Substitutions in a minibinder against a Glaciecola ferredoxin-like protein

The target is a 2Fe-2S ferredoxin-like protein from Glaciecola sp., possibly one domain of a larger chain.

Target sequence: MSETKQTRSISIANGPSFLSRPDNTLLADLEAQGIPIEYHCREGYCGACRCKLISGEVDYTVDPLAFIDDDEILPCCTVALTDVVLEI

Its binding site lies in loops and spans two stretches, one rich in cysteine and the other largely hydrophobic.

The starting binder, a 90-residue minibinder: PPVRARARLLKDGTIIIGIAFRRHNYGIKIFPDSVIVDADSPEASLRDLRIMEEIGERMIGAESNRRIRRLARELVRELINNPLDLEIIQ

Folding the sequences together gives this model.
């Protein structure tokens, strides 16, 4: 099965928009753009990086262990499947 | 209400645990000889962080899902005085 690397628009609510990069998690894209975001484990088990997913869909690179709200995602271990809008 | 947790035993023997306790999520990563604890917020209390560290330290050497479940249940009852609702993820 071939992987499709697609560029997605990542928009911050009341903030900038930019393009995702292939092979980057959302956290990596946010860091590359200088968006301040908290994180600790980078592996989905502590929850420090959580933010709200306003619109769009993501896929997880690992099954997360952290407990977060239904409208939240973990940028450290997600990739965008569609264009997304985040609230940080 | 029970303390909620999820755990994974990695192929190299490392144990990773996510625990929801008193409005915070804690991550405990347990290596064969050391423990790392991360909280989801800098506002997590030092007392609660020390509890999570002690849980992790006393689980060093748990090398099976059965041992992890038994030890975690015993430690949460002892140190937090609550039952544990633990899901072990493959």
């Amino acid at each position: 099965m071939s992987e499709t690397k697609q560029t997605r628009s990542i928009s911050i609510a009341n903030g900038p928009s930019f393009l995702s990069r292939p092979d980057n998690t959302l956290l990596a894209d946010l860091e590359a753009q200088g968006i301040p975001i908290e994180y600790h484990c980078r592996e989905g088990y502590c929850g420090a990086c959580r933010c709200k997913l306003i619109s769009g869909e993501v896929d997880y690179t690992v099954d997360p262990l952290a407990f977060i709200d239904d409208d939240e995602i973990l940028p450290c271990c997600t990739v965008a499947l569609t264009d997304v809008v985040l609230e940080i | 209400p029970p303390v909620r947790a999820r755990a994974r035993l990695l192929k190299d023997g490392t144990i990773i645990i996510g625990i929801a306790f008193r409005r915070h999520n804690y991550g405990i990563k347990i290596f064969p000889d050391s423990v790392i604890v991360d909280a989801d917020s800098p506002e997590a209390s030092l007392r609660d962080l020390r509890i999570m560290e002690e849980i992790g330290e006393r689980m060093i050497g748990a090398e099976s899902n059965r041992r992890i479940r038994r030890l975690a249940r015993e430690l949460v009852r002892e140190l937090i005085n609550n039952p544990l609702d633990l899901e072990i993820i493959q």

On the target, the first stretch supplies His40, Cys41, Glu43, Tyr45, Cys46, Gly47, Ala48 and Arg50, and the second Asp63, Leu65, Ala66 and Phe67. Every substitution below was made in the binder, and each mutant was built on and compared with the running best. All structures and outcomes were computed, and none was confirmed by experiment.

1. R6W, in strand 1, was predicted to bind far more weakly than the starting design. Arg6 had rested against the target's Leu65 and Phe67 and hydrogen-bonded to the backbone of its Ala66. With tryptophan, the complex could not be modelled reliably. A rigid indole probably could not replace a flexible chain that combines a greasy stem with a hydrogen-bonding tip.

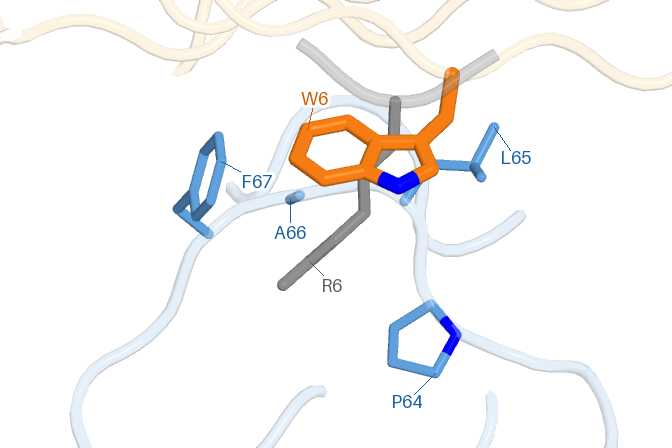
R6W near target Leu65, Ala66 and Phe67, with the old side chain gray, the new one orange and target residues blue. Throughout, dashed lines are the polar contacts of just the one model drawn; the text goes by what most predictions agree on, which may be fewer bonds.

2. A39W with D40M underperformed badly in silico. The binder's Ala39, in strand 4, had only grazed the target's His40, Cys46 and Ala48, while its loop residue Asp40 lay against target Gly47 and formed a salt bridge with Arg50. No trustworthy arrangement emerged for the mutant. Crowding by tryptophan or loss of the charge pair could have been responsible.

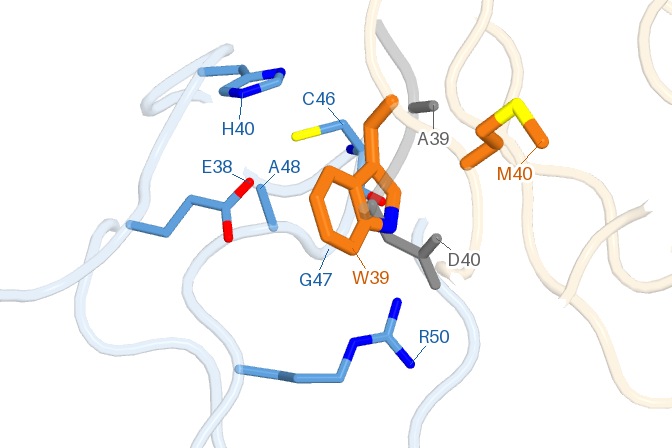
A39W and D40M beside target His40, Cys46, Gly47, Ala48 and Arg50.

3. D38Y was predicted to bind more tightly and became the running best. In strand 4, Asp38 had touched the target's His40 and Cys46. Tyrosine kept both and also reached Cys41 and Tyr45, although the binder's Asn25 stopped packing against Cys46. A broad aromatic ring seemed to suit this mostly uncharged patch better than a short carboxylate.

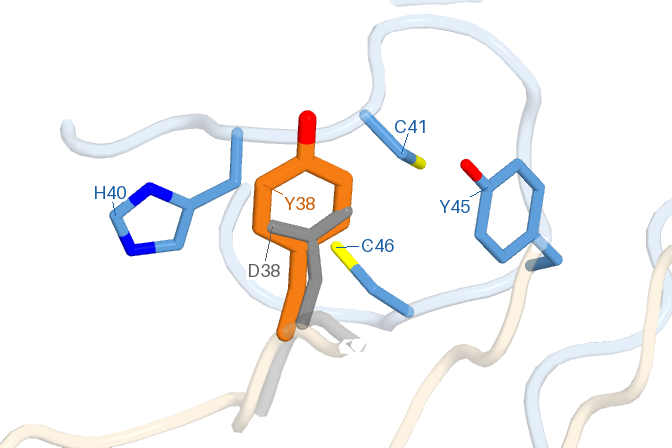
D38Y with target His40, Cys41, Tyr45 and Cys46.

4. R6E plus I89L fell far below the running best in silico. Glu6 retained contact with target Phe67 but lost arginine's packing on Leu65 and its hydrogen bonds to the Leu65 and Ala66 backbone. Glutamate cannot donate to backbone carbonyls, which may explain part of the drop. In strand 5, however, Leu89 also lost the hold that Ile89 had on target Leu65, so the blame could not be assigned.

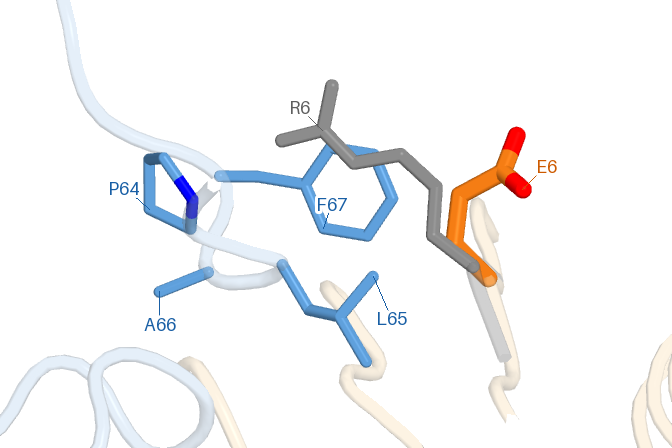
R6E beside target Leu65, Ala66 and Phe67.

5. N25I and K29M together were predicted to weaken binding severely. Both positions lie in strand 3, where Asn25 had hydrogen-bonded to the backbone of target Phe67 and packed against that residue, and Lys29 had paired with target Glu43 while leaning on Tyr45. The mutant's placement was uncertain. Both replacements were nonpolar, so losing either polar interaction might have mattered.

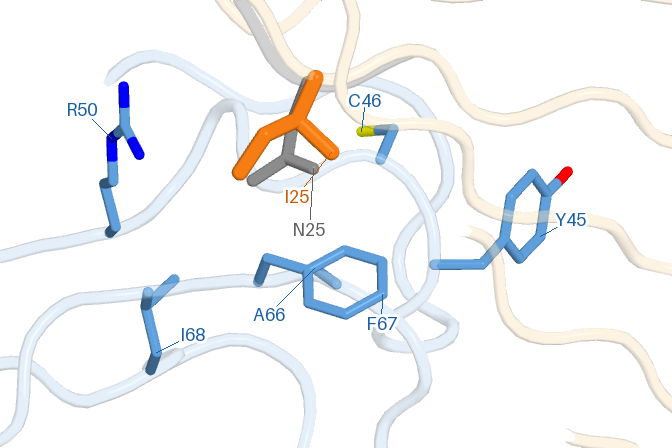
N25I, overlaid on the earlier design's pose, with target Tyr45, Cys46, Ala66 and Phe67.

6. G18F with I19F underperformed by a wide margin in silico. In strand 2, Gly18 had sat just within reach of the target's Tyr45, Leu65 and Phe67, and Ile19 had brushed Phe67. The prediction gave no dependable complex. Two large rings may have overfilled the space or disturbed the binder's own fold.

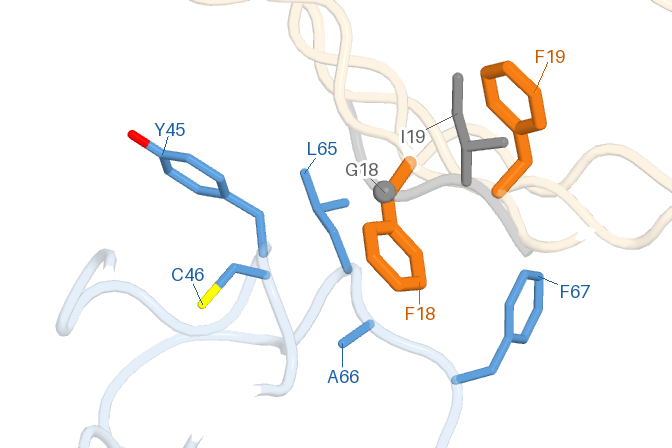
G18F and I19F near target Tyr45, Leu65 and Phe67.

7. R4Q with I17V left predicted binding about unchanged and was not kept. Gln4, in strand 1, lay against target Phe67 as arginine had, suggesting that this contact did not need a charge. Val17, in strand 2, remained as marginal to target Tyr45 and Leu65 as isoleucine had been.

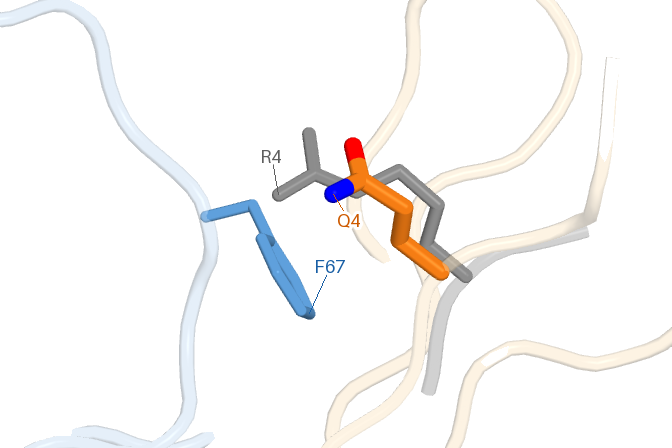
R4Q next to target Phe67.

8. I16L outperformed the running best in silico and was carried forward alongside Tyr38. Ile16, in strand 2, had contacted the target's Tyr45 and Leu65, whereas leucine contacted only Tyr45. Elsewhere, the binder's Ile89 gained a contact with target Asp63. Moving the side chain's branch point may have eased the fit, but the contacts alone did not clearly explain the gain.

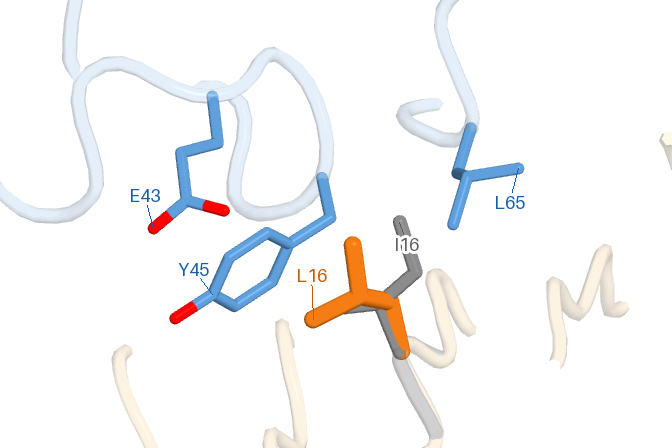
I16L with target Glu43, Tyr45 and Leu65.

9. For R8P, predicted binding was much weaker. Arg8, in strand 1, had hydrogen-bonded to the backbone of target Asp63 and lain along Leu65, and the mutant had no convincing bound structure. Proline removes that long side chain and also lacks the backbone NH used in strand pairing, so the damage may have extended to the binder's sheet.

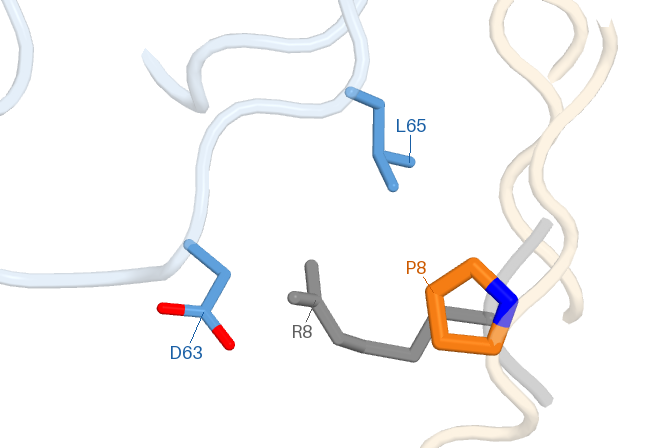
R8P near target Asp63 and Leu65.

10. I17M performed about the same in silico and was set aside. Like isoleucine, methionine only skimmed the target's Tyr45 and Leu65. The binder's Arg6 picked up a hydrogen bond to the backbone of target Leu65, without evident benefit. Position 17 appeared tolerant of different hydrophobic side chains.

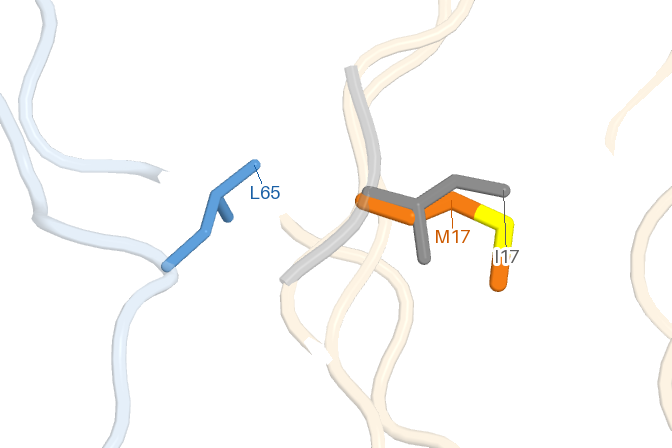
I17M near target Leu65.

11. N25Q combined with E53R was predicted to bind more weakly. Asn25 in the running best had hydrogen-bonded to the target backbone at Tyr45, Cys46 and Phe67. Glutamine kept only the Phe67 bond while packing on Cys46 and Ala66, and the binder's Ala20 lost contact with target Phe67. The longer amide may have been out of register, though an indirect effect from position 53 in helix 1 remained possible, even with neither residue there steadily touching the target.

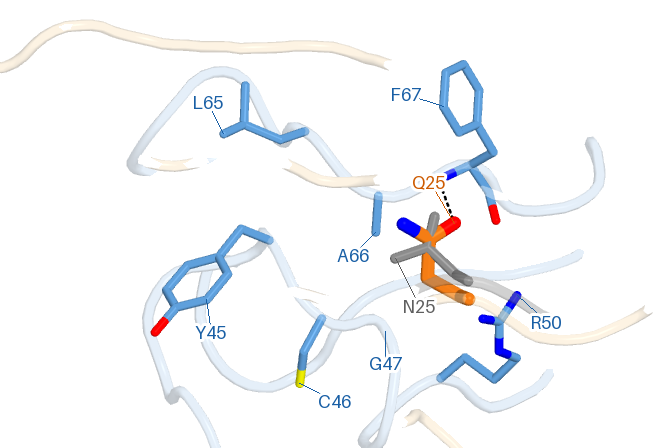
N25Q among target Tyr45, Cys46, Ala66 and Phe67.

12. L16Y underperformed in silico. Leu16 had contacted just Tyr45 on the target, and tyrosine added packing on Glu43 and Leu65 plus a hydrogen bond to Glu43. Meanwhile the binder's Ile89 lost its contact with target Asp63. The larger ring may have nudged the partners out of their better alignment, so extra local contacts were no guarantee of improvement.

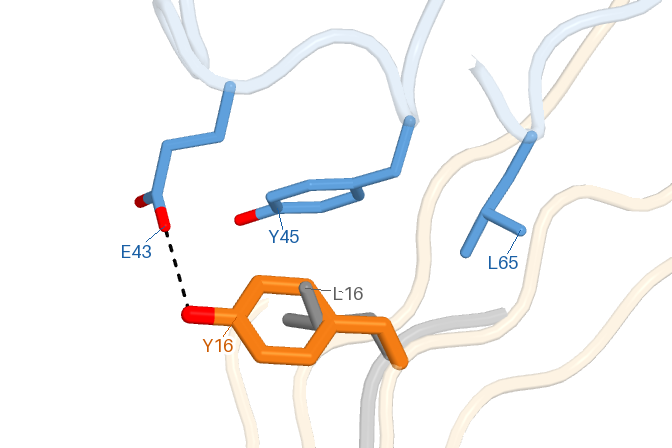
L16Y with target Glu43, Tyr45 and Leu65.

13. With R6L and A39F, predicted binding dropped sharply, and no reliable complex was obtained. Leucine could not supply Arg6's hydrogen bond to the target's Ala66 backbone, and phenylalanine added bulk where Ala39 had lightly touched target His40 and Ala48. The result fitted the earlier losses at position 6, but position 39 was never changed alone, so its share stayed unknown.

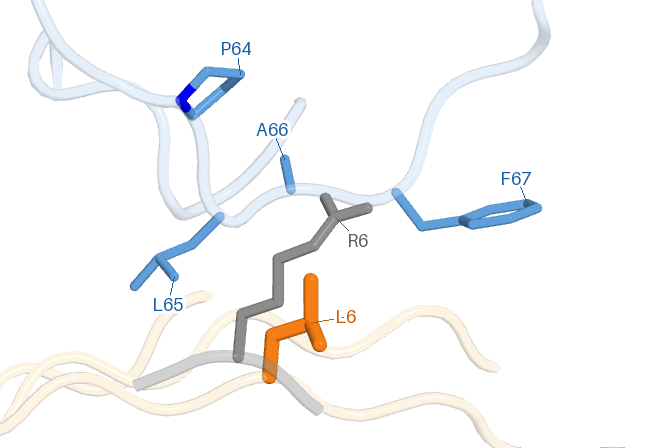
R6L beside target Leu65, Ala66 and Phe67.

14. A20L made no real difference in silico and was not retained. Both alanine and leucine at this strand 2 position met target Phe67. The added bulk was apparently tolerated but found no new partner.

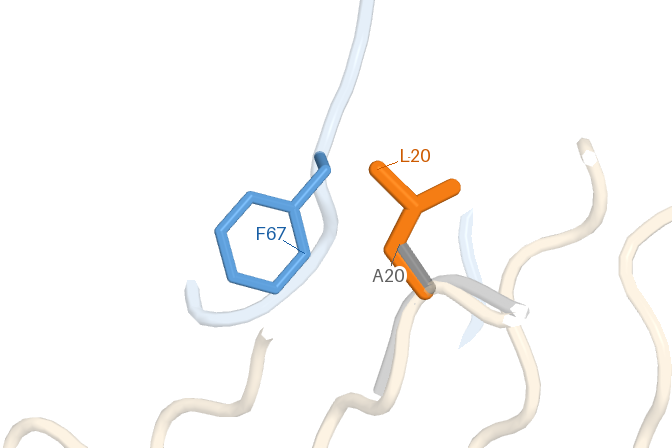
A20L next to target Phe67.

15. I17M with G18A was predicted to bind more tightly, and both entered the running best. Met17 stayed peripheral, while Ala18 turned glycine's faint approach into packing against the target's Leu65 and Phe67. Arg6 of the binder again gained a hydrogen bond to the target's Leu65 backbone. Because I17M alone had produced that bond with no improvement, alanine was the likely source of the gain. Its methyl group probably filled a small gap, where phenylalanine may have been too large.

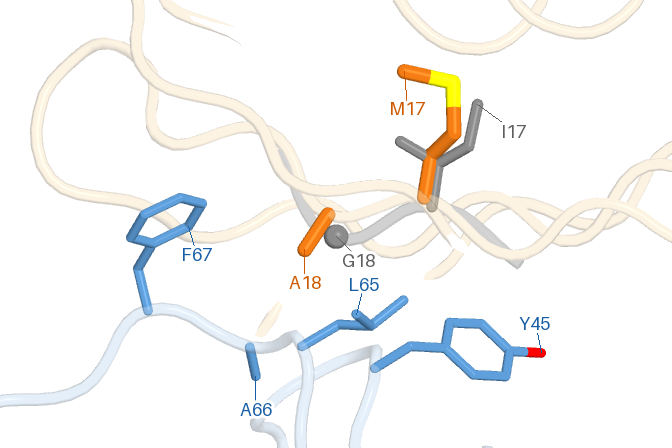
G18A and I17M with target Tyr45, Leu65, Ala66 and Phe67.

16. R8Y was predicted to bind more weakly and was dropped. Tyrosine preserved the packing on target Leu65 but lost Arg8's hydrogen bond to the Asp63 backbone, and the binder's Ile89 also lost touch with Asp63. As with proline, the result suggested that arginine's reach and polar tip mattered here.

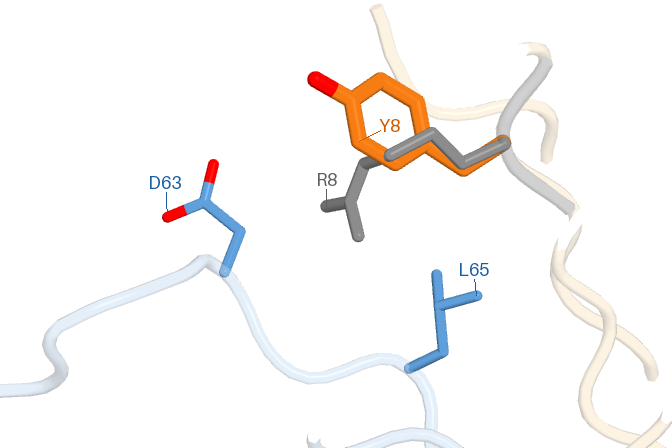
R8Y near target Asp63 and Leu65.

The best design overall was mutant 15, which carried I16L, I17M, G18A and D38Y. It far outperformed the starting design in silico, and its interface was predicted with confidence.

Final sequence: PPVRARARLLKDGTILMAIAFRRHNYGIKIFPDSVIVYADSPEASLRDLRIMEEIGERMIGAESNRRIRRLARELVRELINNPLDLEIIQ

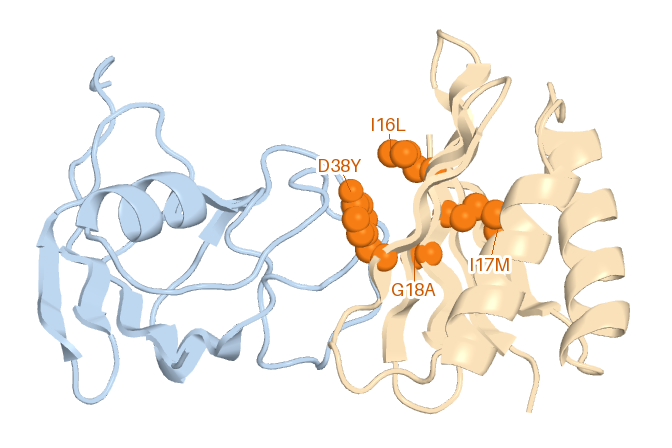
The final complex, with the target pale blue, the binder pale orange and side chains that differ from the start as orange spheres.

The predictions favored a binder that combined hydrogen bonds to the target's loop backbone with closely sized hydrophobic packing. Arginine was preferred at binder positions 6 and 8, lying across target Leu65 and bonding to the backbone at Asp63, Leu65 and Ala66. Packing was best served by Tyr38 against the target's His40, Cys41, Tyr45 and Cys46, Leu16 against its Tyr45, and a small Ala18 against its Leu65 and Phe67.

On the less certain evidence of paired substitutions, they also favored keeping the binder's Asn25 for its backbone hydrogen bonds, Lys29 and Asp40 for salt bridges to target Glu43 and Arg50, and Ile89 for packing on target Leu65. Binder positions 4, 17 and 20 tolerated the changes tried. The predictions argued against replacing Arg6 or Arg8, against tyrosine at 16 and, more tentatively, against large aromatics at 18, 19 and 39.